# Mutating a nanobody against a RelE family toxin

The target is the RelE family toxin component of a Lentilactobacillus toxin-antitoxin system.

Target sequence: MLPINPELKFVFPKPFNRLWHHLGLTDSDKSNLAAYISEYYQNAPINSRTNGFPGNLIQGTGGAIKLRFEQESSHRGKSGSYRIIYFTLVQETVYFLTIYAKKDQANLTDEQKQKIQQTIHHLRHNYRSPKE

Starting nanobody, numbered sequentially rather than by an antibody scheme: QGQLVESGGGLVQPGGSLRLSCADAGSTFNILTMAWYRQAPGKERELVARIYPDGGTIYADFVKGRFTISRDNAKSTLYLQMNSLKPEDTAMYYCARFTFRGDVMTMYWGQGTRVTVSA

Computed backbone of the complex, before any changes:
């Protein structure tokens, strides 16, 4: 029996998790983000600039994608609007890089972009995809 | 890990009702979001309803109050009560949940249960 979806793996590295929790977001919110990305990917055209992943490429980062994320108010009492910065590795791995609240920041700073570029470069050269 | 087994589908007349069940043997049932999705032949998969660990719910616009998602933590079972069914509701219905393994999250789907609404 084959899986009914392409299995995406969603990596929440410790620096991302610290920001996530600092903003008051939960594991439930992570599942909403992952569900959105999965649904988009399954339905997206293959020839998109982001290989079917949602959001817009950020120039000067080597592949980072900026995604608008809204926290649903009905399950938490309060809503928030966030920007998720992530990129993708081979074998359909979504790697989350950073997050910020829309109210706190409009765009990444040049320093942030440079750090992200260095991180992506490192991961693309050193990330070892498990074959099993 | 954890297996999702849907049941309760079948053939029903327009206006009828069905209650779908999804048994979840996974150890993380109570702490993660679960959902029902559907896919009609030749159509894209779409969200039907989502339930959060705290009991909050979200429904797709096409539901229009006809379906209710719920869960029974004691039985580790997710439900979808479907009322006022229309032929457009004909589809395979899948339950889904997310699991963590360390800092990595994976989404799991069940095998699906078929719902056919026809005169």
């Amino acid at each position: 029996m084959l899986p009914i979806n392409p299995e995406l793996k969603f990596v929440f590295p410790k620096p991302f998790n610290r920001l996530w929790h600092h903003l008051g977001l939960t594991d439930s919110d992570k599942s909403n983000l992952a569900a959105y990305i999965s649904e988009y990917y399954q339905n997206a055209p293959i020839n998109s600039r982001t290989n079917g992943f949602p959001g817009n490429l950020i120039q000067g980062t080597g592949g980072a994608i900026k995604l608008r994320f809204e926290q649903e108010s009905s399950h938490r009492g309060k809503s928030g609007s966030y920007r998720i910065i992530y990129f993708t590795l081979v074998q359909e791995t979504v790697y989350f890089l950073t997050i910020y609240a829309k109210k706190d920041q409009a765009n990444l700073t040049d320093e942030q972009k440079q750090k992200i570029q260095q991180t992506i470069h490192h991961l693309r050269h050193n990330y070892r995809s498990p074959k099993e | 890990q954890g297996q999702l087994v849907e049941s309760g589908g079948g053939l029903v007349q327009p206006g009828g009702s069905l209650r779908l069940s999804c048994a979840d043997a996974g150890s993380t049932f109570n702490i993660l979001t679960m959902a029902w999705y559907r896919q009609a032949p030749g159509k894209e998969r779409e969200l039907v309803a989502r339930i959060y660990p705290d009991g909050g719910t979200i429904y797709a616009d096409f539901v229009k109050g006809r379906f209710t998602i719920s869960r029974d933590n004691a039985k580790s079972t997710l439900y979808l009560q479907m009322n006022s069914l229309k032929p457009e509701d004909t589809a395979m219905y899948y339950c889904a949940r997310f699991t963590f393994r360390g800092d990595v999250m994976t989404m799991y789907w069940g095998q699906g249960t078929r719902v056919t609404v026809s005169a």

All structures and outcomes here are computed predictions of each variant's interface, not measurements.

## Step 1: Y108W

Y108W enlarges an aromatic residue in the binder's CDR3, and the modelled interface is about as good as before. Tyrosine only grazes target E7, whereas tryptophan rests against it, but the closer contact brings no evident benefit. The starting design remains the reference, the best design so far, on which each next mutation is made and judged.

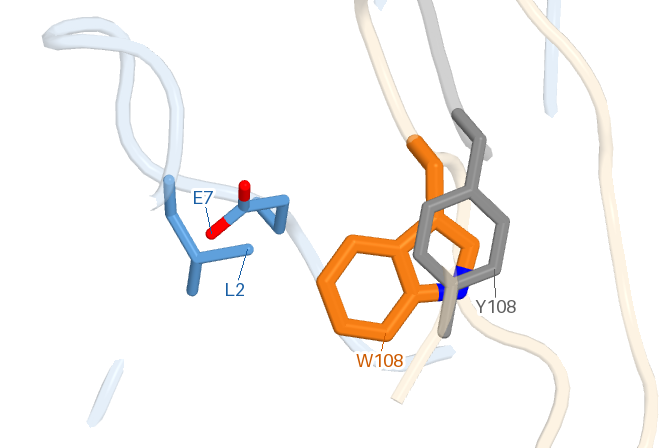
Y108W beside target L2 and E7, with the old side chain gray, the new one orange and target residues blue. The close-ups each come from a single predicted structure, whose polar contacts are dashed; only those that persist from model to model count as bonds in the text.

## Step 2: M105T

M105T, also in CDR3, underperforms in silico and is dropped. Methionine pairs its backbone with that of target F10 through hydrogen bonding and lies against target F12, K30 and S31. With threonine, the binder cannot be placed reliably, so there are no new contacts to interpret. A short, polar side chain probably cannot fill the space that the long, nonpolar methionine occupies.

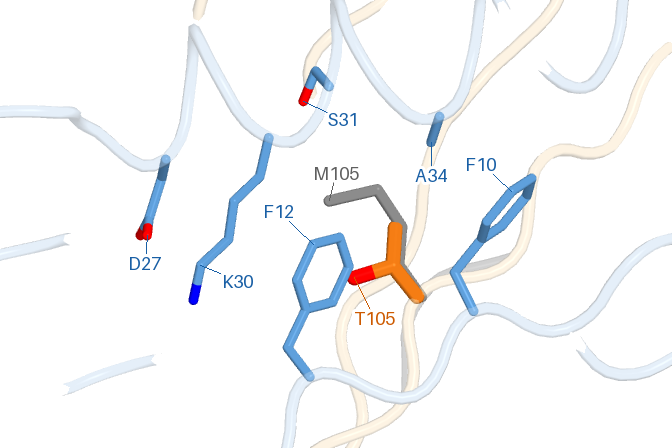
M105T with target F10, F12, D27, K30, S31 and A34.

## Step 3: M107Q

The CDR3 mutation M107Q leaves the prediction essentially level, and the reference stands. Methionine sits against target S38. Glutamine, similar in length but polar, only brushes target E7, L8 and S38, and binder W109 loses its contact with target N5. This methionine seems easier to replace than M105.

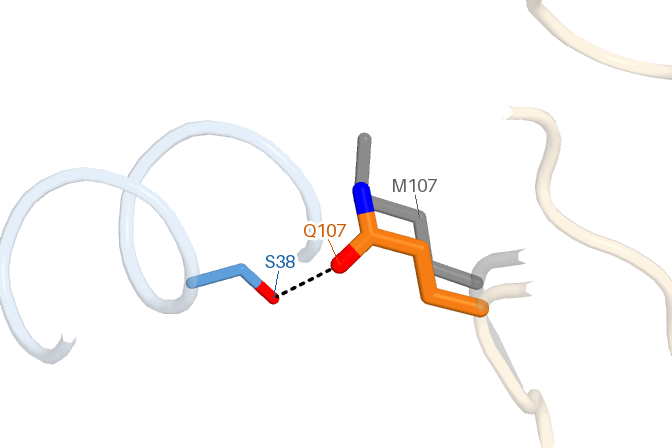
M107Q beside target S38.

## Step 4: F98L

With F98L in CDR3, the modelled interface improves greatly, and this variant becomes the reference. Phenylalanine contacts S31, A34 and A35 on a target helix, while leucine keeps only S31. The gains appear elsewhere: binder T33 settles against target S31, and framework R45 hydrogen-bonds to target N5 and, through its backbone, to target N43.

One reading is that the rigid ring holds the surfaces slightly apart, and the smaller, still hydrophobic leucine lets them fit together. A residue can touch less of the target while the design as a whole benefits.

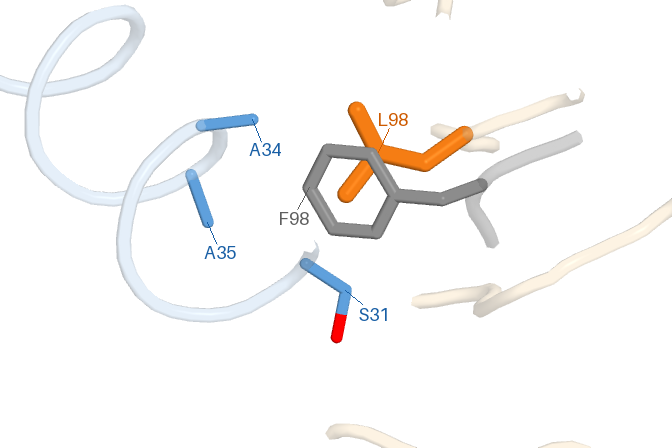
F98L with target S31, A34 and A35.

## Step 5: F100L

F100L makes the same substitution further along CDR3, outperforms the reference in silico and is carried forward. The phenylalanine lies against target F12 and K30, whereas leucine just reaches target D27. Meanwhile binder L98 gains contact with target A34 and A35, and binder D103 forms a salt bridge with target K14, although binder T33 eases away from target S31. Here too, removing bulk may help neighbouring residues seat themselves.

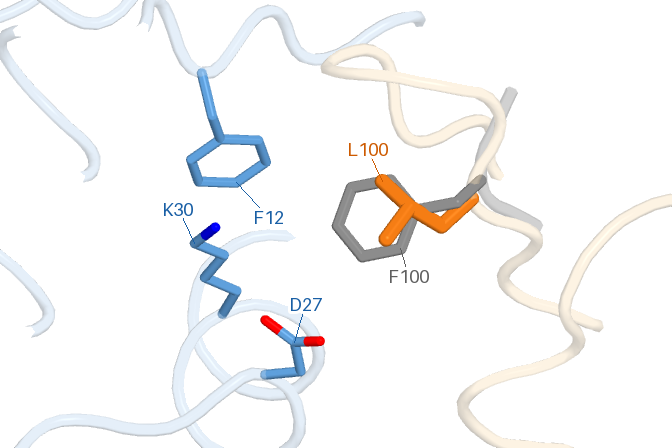
F100L with target F12, D27 and K30.

## Step 6: P53G

P53G in CDR2 makes no appreciable difference to the modelled interface and is not kept. Neither residue holds a consistent contact with the target. Glycine allows much more backbone freedom than proline, but that appears to matter little here.

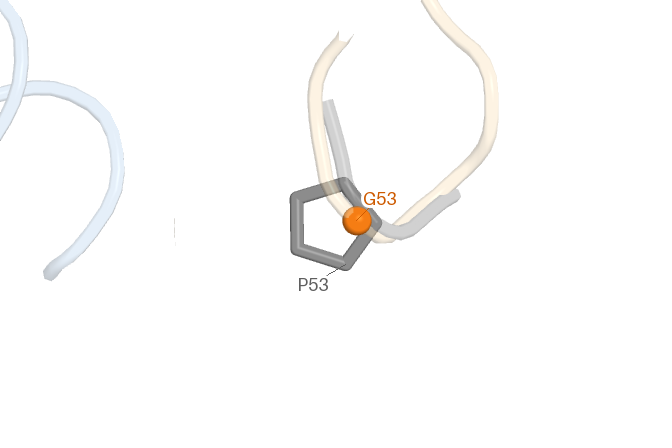
P53G, with no target residue near enough to be drawn.

## Step 7: T33F

The modelled interface improves with T33F in CDR1, which joins F98L and F100L in the reference. Threonine only skims target S31, while phenylalanine reaches target A35, whose methyl group offers a small nonpolar surface. Binder M105 also gains contact with target F10, and binder W109 with target Q42. In exchange, binder Y52 loses its hydrogen bond and close contact with target N32, and binder L98 gives up A35. Covering the alanine with a ring, together with the gains elsewhere, plausibly outweighs those losses.

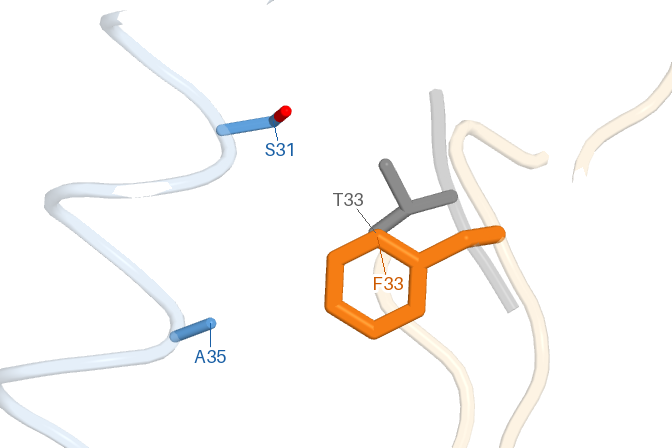
T33F with target S31 and A35.

## Step 8: V104S

When CDR3 carries V104S, the modelled interface deteriorates, so valine stays. It makes only light contact with K9, F10 and V11 on a target strand. Serine sits closer against K9, and binder R101 loses its hydrogen bond to the backbone of target K131.

Position 104 lies between binder D103 and M105, both of which pair their backbones with that strand. Valine favors an extended backbone, so it may support this pairing better than serine does.

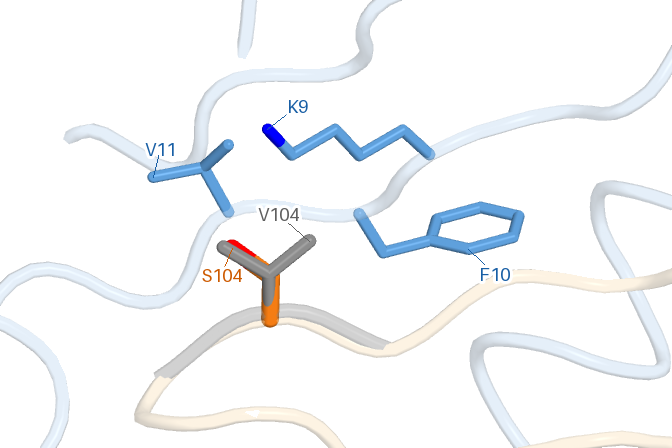
V104S with target K9, F10 and V11.

## Step 9: Y52G

Y52G removes a whole side chain from CDR2 and performs on a par with the reference in silico, so it is not adopted. Since T33F, the tyrosine has only grazed target N32, and glycine makes no lasting contact. Binder F33 picks up target S31, while binder R101 again loses its bond to target K131. Because that loss is tolerated here, it is unlikely to explain the V104S result by itself.

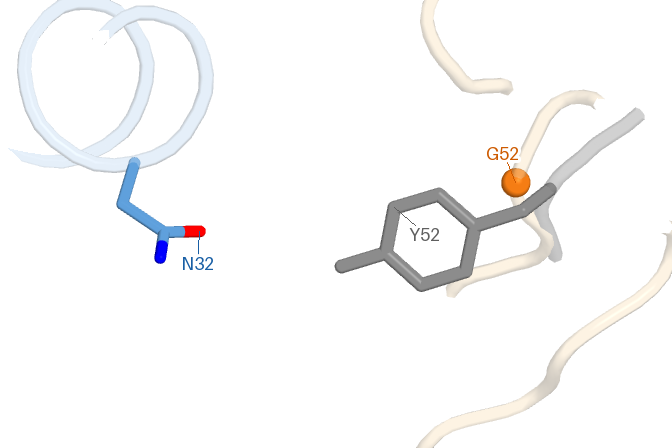
Y52G beside target N32.

## Step 10: V104W

V104W underperforms by a wide margin in silico and is discarded. Where valine lightly touches the target strand, tryptophan presses against target K9 and V11 and extends to T93, Y127, S129 and P130. The broader contact does not itself explain the decline. The large ring may strain the fit of CDR3 along the strand in a way that compact valine does not.

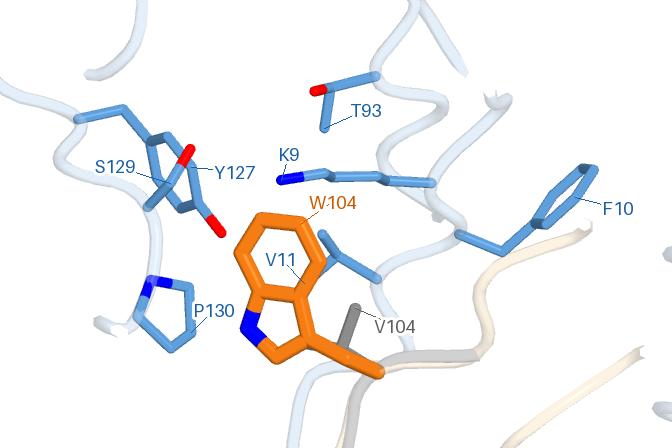
V104W with target K9, F10, V11, T93, Y127, S129 and P130.

## Step 11: V104A

With V104A, the modelled interface deteriorates sharply, and the reference is unchanged. Alanine keeps faint contact with target F10 and V11 but not K9, and the binder shifts on the target. Small polar, small nonpolar and large aromatic replacements all fall short, suggesting that valine's size and branched, strand-favoring shape matter more than its light contacts imply.

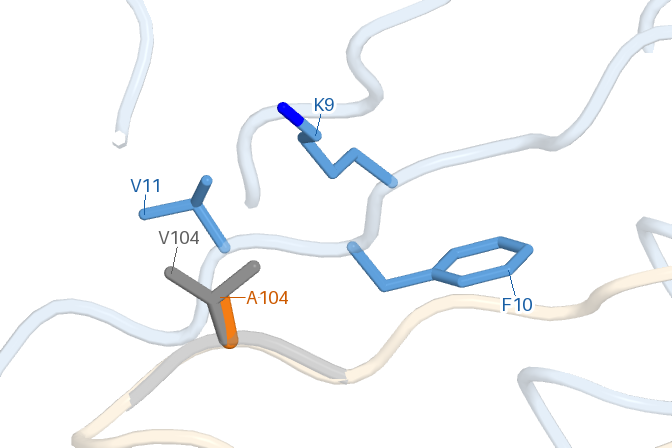
V104A with target K9, F10 and V11.

## Step 12: T106Y

T106Y in CDR3 roughly matches the reference in silico and is left behind. Threonine brushes target E7, L8 and K9, while tyrosine lies against K9 and the target's terminal K131 and E132. Binder T99 gains a hydrogen bond to E132, binder Y108 contacts the same residue, and binder V104 meets target P130. However, binder R101 loses its bond to K131, and binder M107 leaves target A35. The changes may cancel, or contacts with a potentially mobile chain end may be worth little.

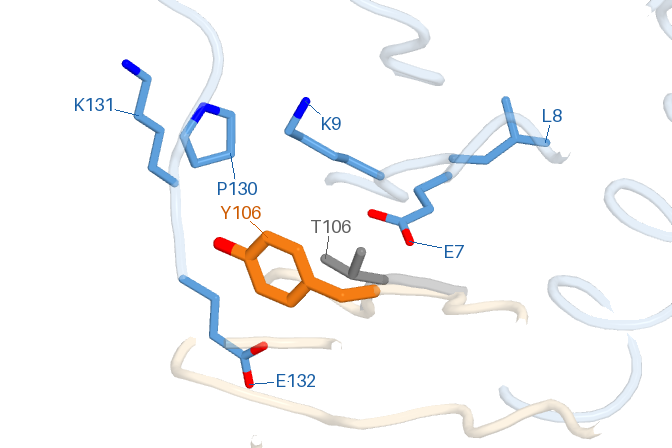
T106Y with target E7, L8, K9, P130, K131 and E132.

## Step 13: L32I

The modelled interface holds steady with L32I in CDR1, and leucine is retained. Both isomers make only glancing contact with target S31, so moving the branch point probably changes little that the target meets. The bond from binder R101 to target K131 disappears, again without evident cost.

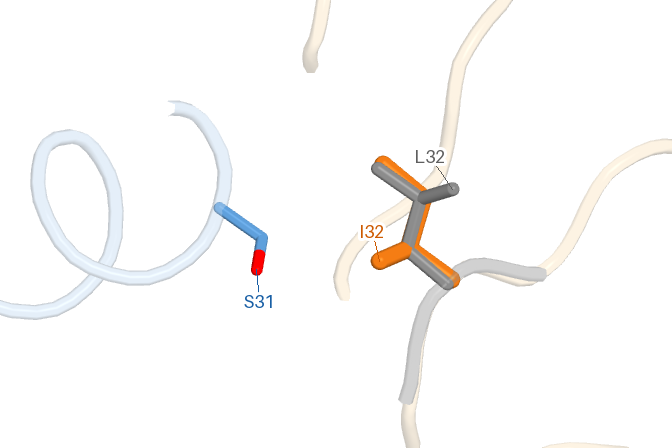
L32I beside target S31.

## Step 14: R101E

R101E reverses a charge in CDR3 and comes out about even in silico, leaving the reference in place. Arginine hydrogen-bonds to the backbone of target K131. Glutamate instead lies against target E132, and binder V104 gains contact with target P130. Tolerance of neighbouring negative charges suggests that this edge of the interface is exposed and adaptable.

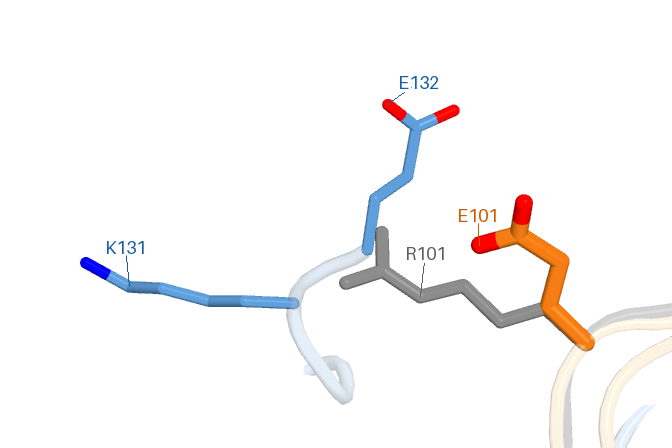
R101E with target K131 and E132.

## Step 15: R50L

R50L in CDR2 makes the modelled interface deteriorate severely and is rejected. Arginine hydrogen-bonds to target N32 and forms a salt bridge with target E39. Leucine's side chain can do neither and has no stable target contact, and a new contact between binder V104 and target P130 does not compensate. Unlike R101, this arginine appears to be an anchor, with the reach and charge to engage polar groups on the target helix.

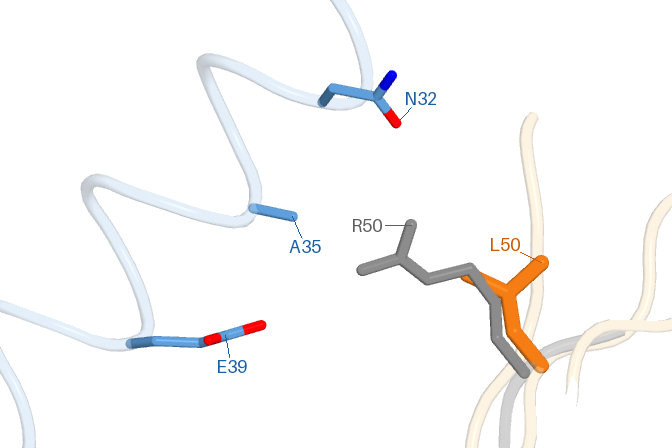
R50L with target N32, A35 and E39.

## Step 16: M105K

M105K in CDR3 heavily underperforms the reference in silico and is not kept. Methionine pairs with the backbone of target F10 and nestles among F10, F12, K30 and S31. Lysine instead forms a salt bridge with target E39, with the binder in a different pose. Its charge is probably unwelcome beside the target's phenylalanines and K30. Together with M105T, this suggests that the site needs both length and nonpolar character.

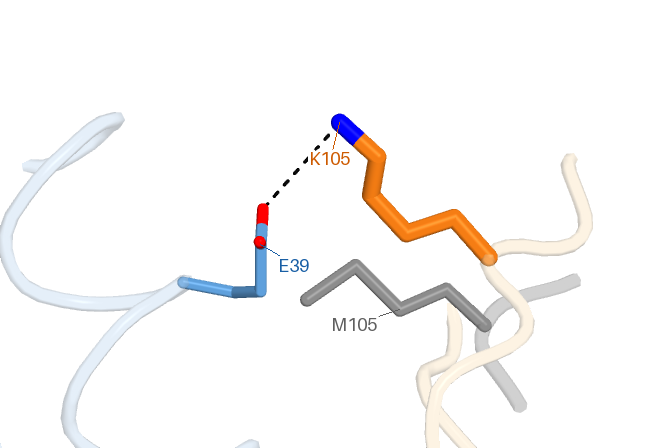
M105K with target E39, the old binder laid onto the new pose.

## The resulting design: T33F/F98L/F100L

The best design overall carries T33F/F98L/F100L. It far outperforms the start in silico, and its interface is predicted with confidence.

Final sequence: QGQLVESGGGLVQPGGSLRLSCADAGSTFNILFMAWYRQAPGKERELVARIYPDGGTIYADFVKGRFTISRDNAKSTLYLQMNSLKPEDTAMYYCARLTLRGDVMTMYWGQGTRVTVSA

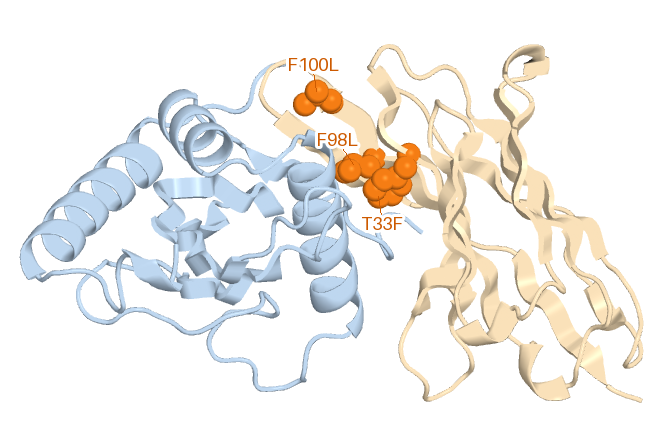
The whole final complex, with the target pale blue, the binder pale orange and the side chains of T33F/F98L/F100L as orange spheres.

## What this target wants from a binder

The predictions favor a CDR3 that runs along the target strand, with binder D103, M105 and M107 pairing backbones with target F12, F10 and L8. Within it, they prefer compact, branched valine at 104 and long, nonpolar methionine at 105, while acidic D103 meets target K14.

Against the target helix, they favor arginine at binder position 50, phenylalanine at 33, and leucine over phenylalanine at 98, as at nearby 100. The binder framework also takes part, with Y37 meeting target E39 and both R45 and W109 meeting target N5 and Q42, though these positions are untested.

The changes to avoid, as modelled, are removing the arginine at 50, putting a short polar or charged residue at 105, and shrinking or greatly enlarging 104. The substitutions tried at binder positions 32, 52, 53, 101, 106, 107 and 108 are tolerated without benefit, and extra contact with the target's C-terminal tail brings no predicted gain.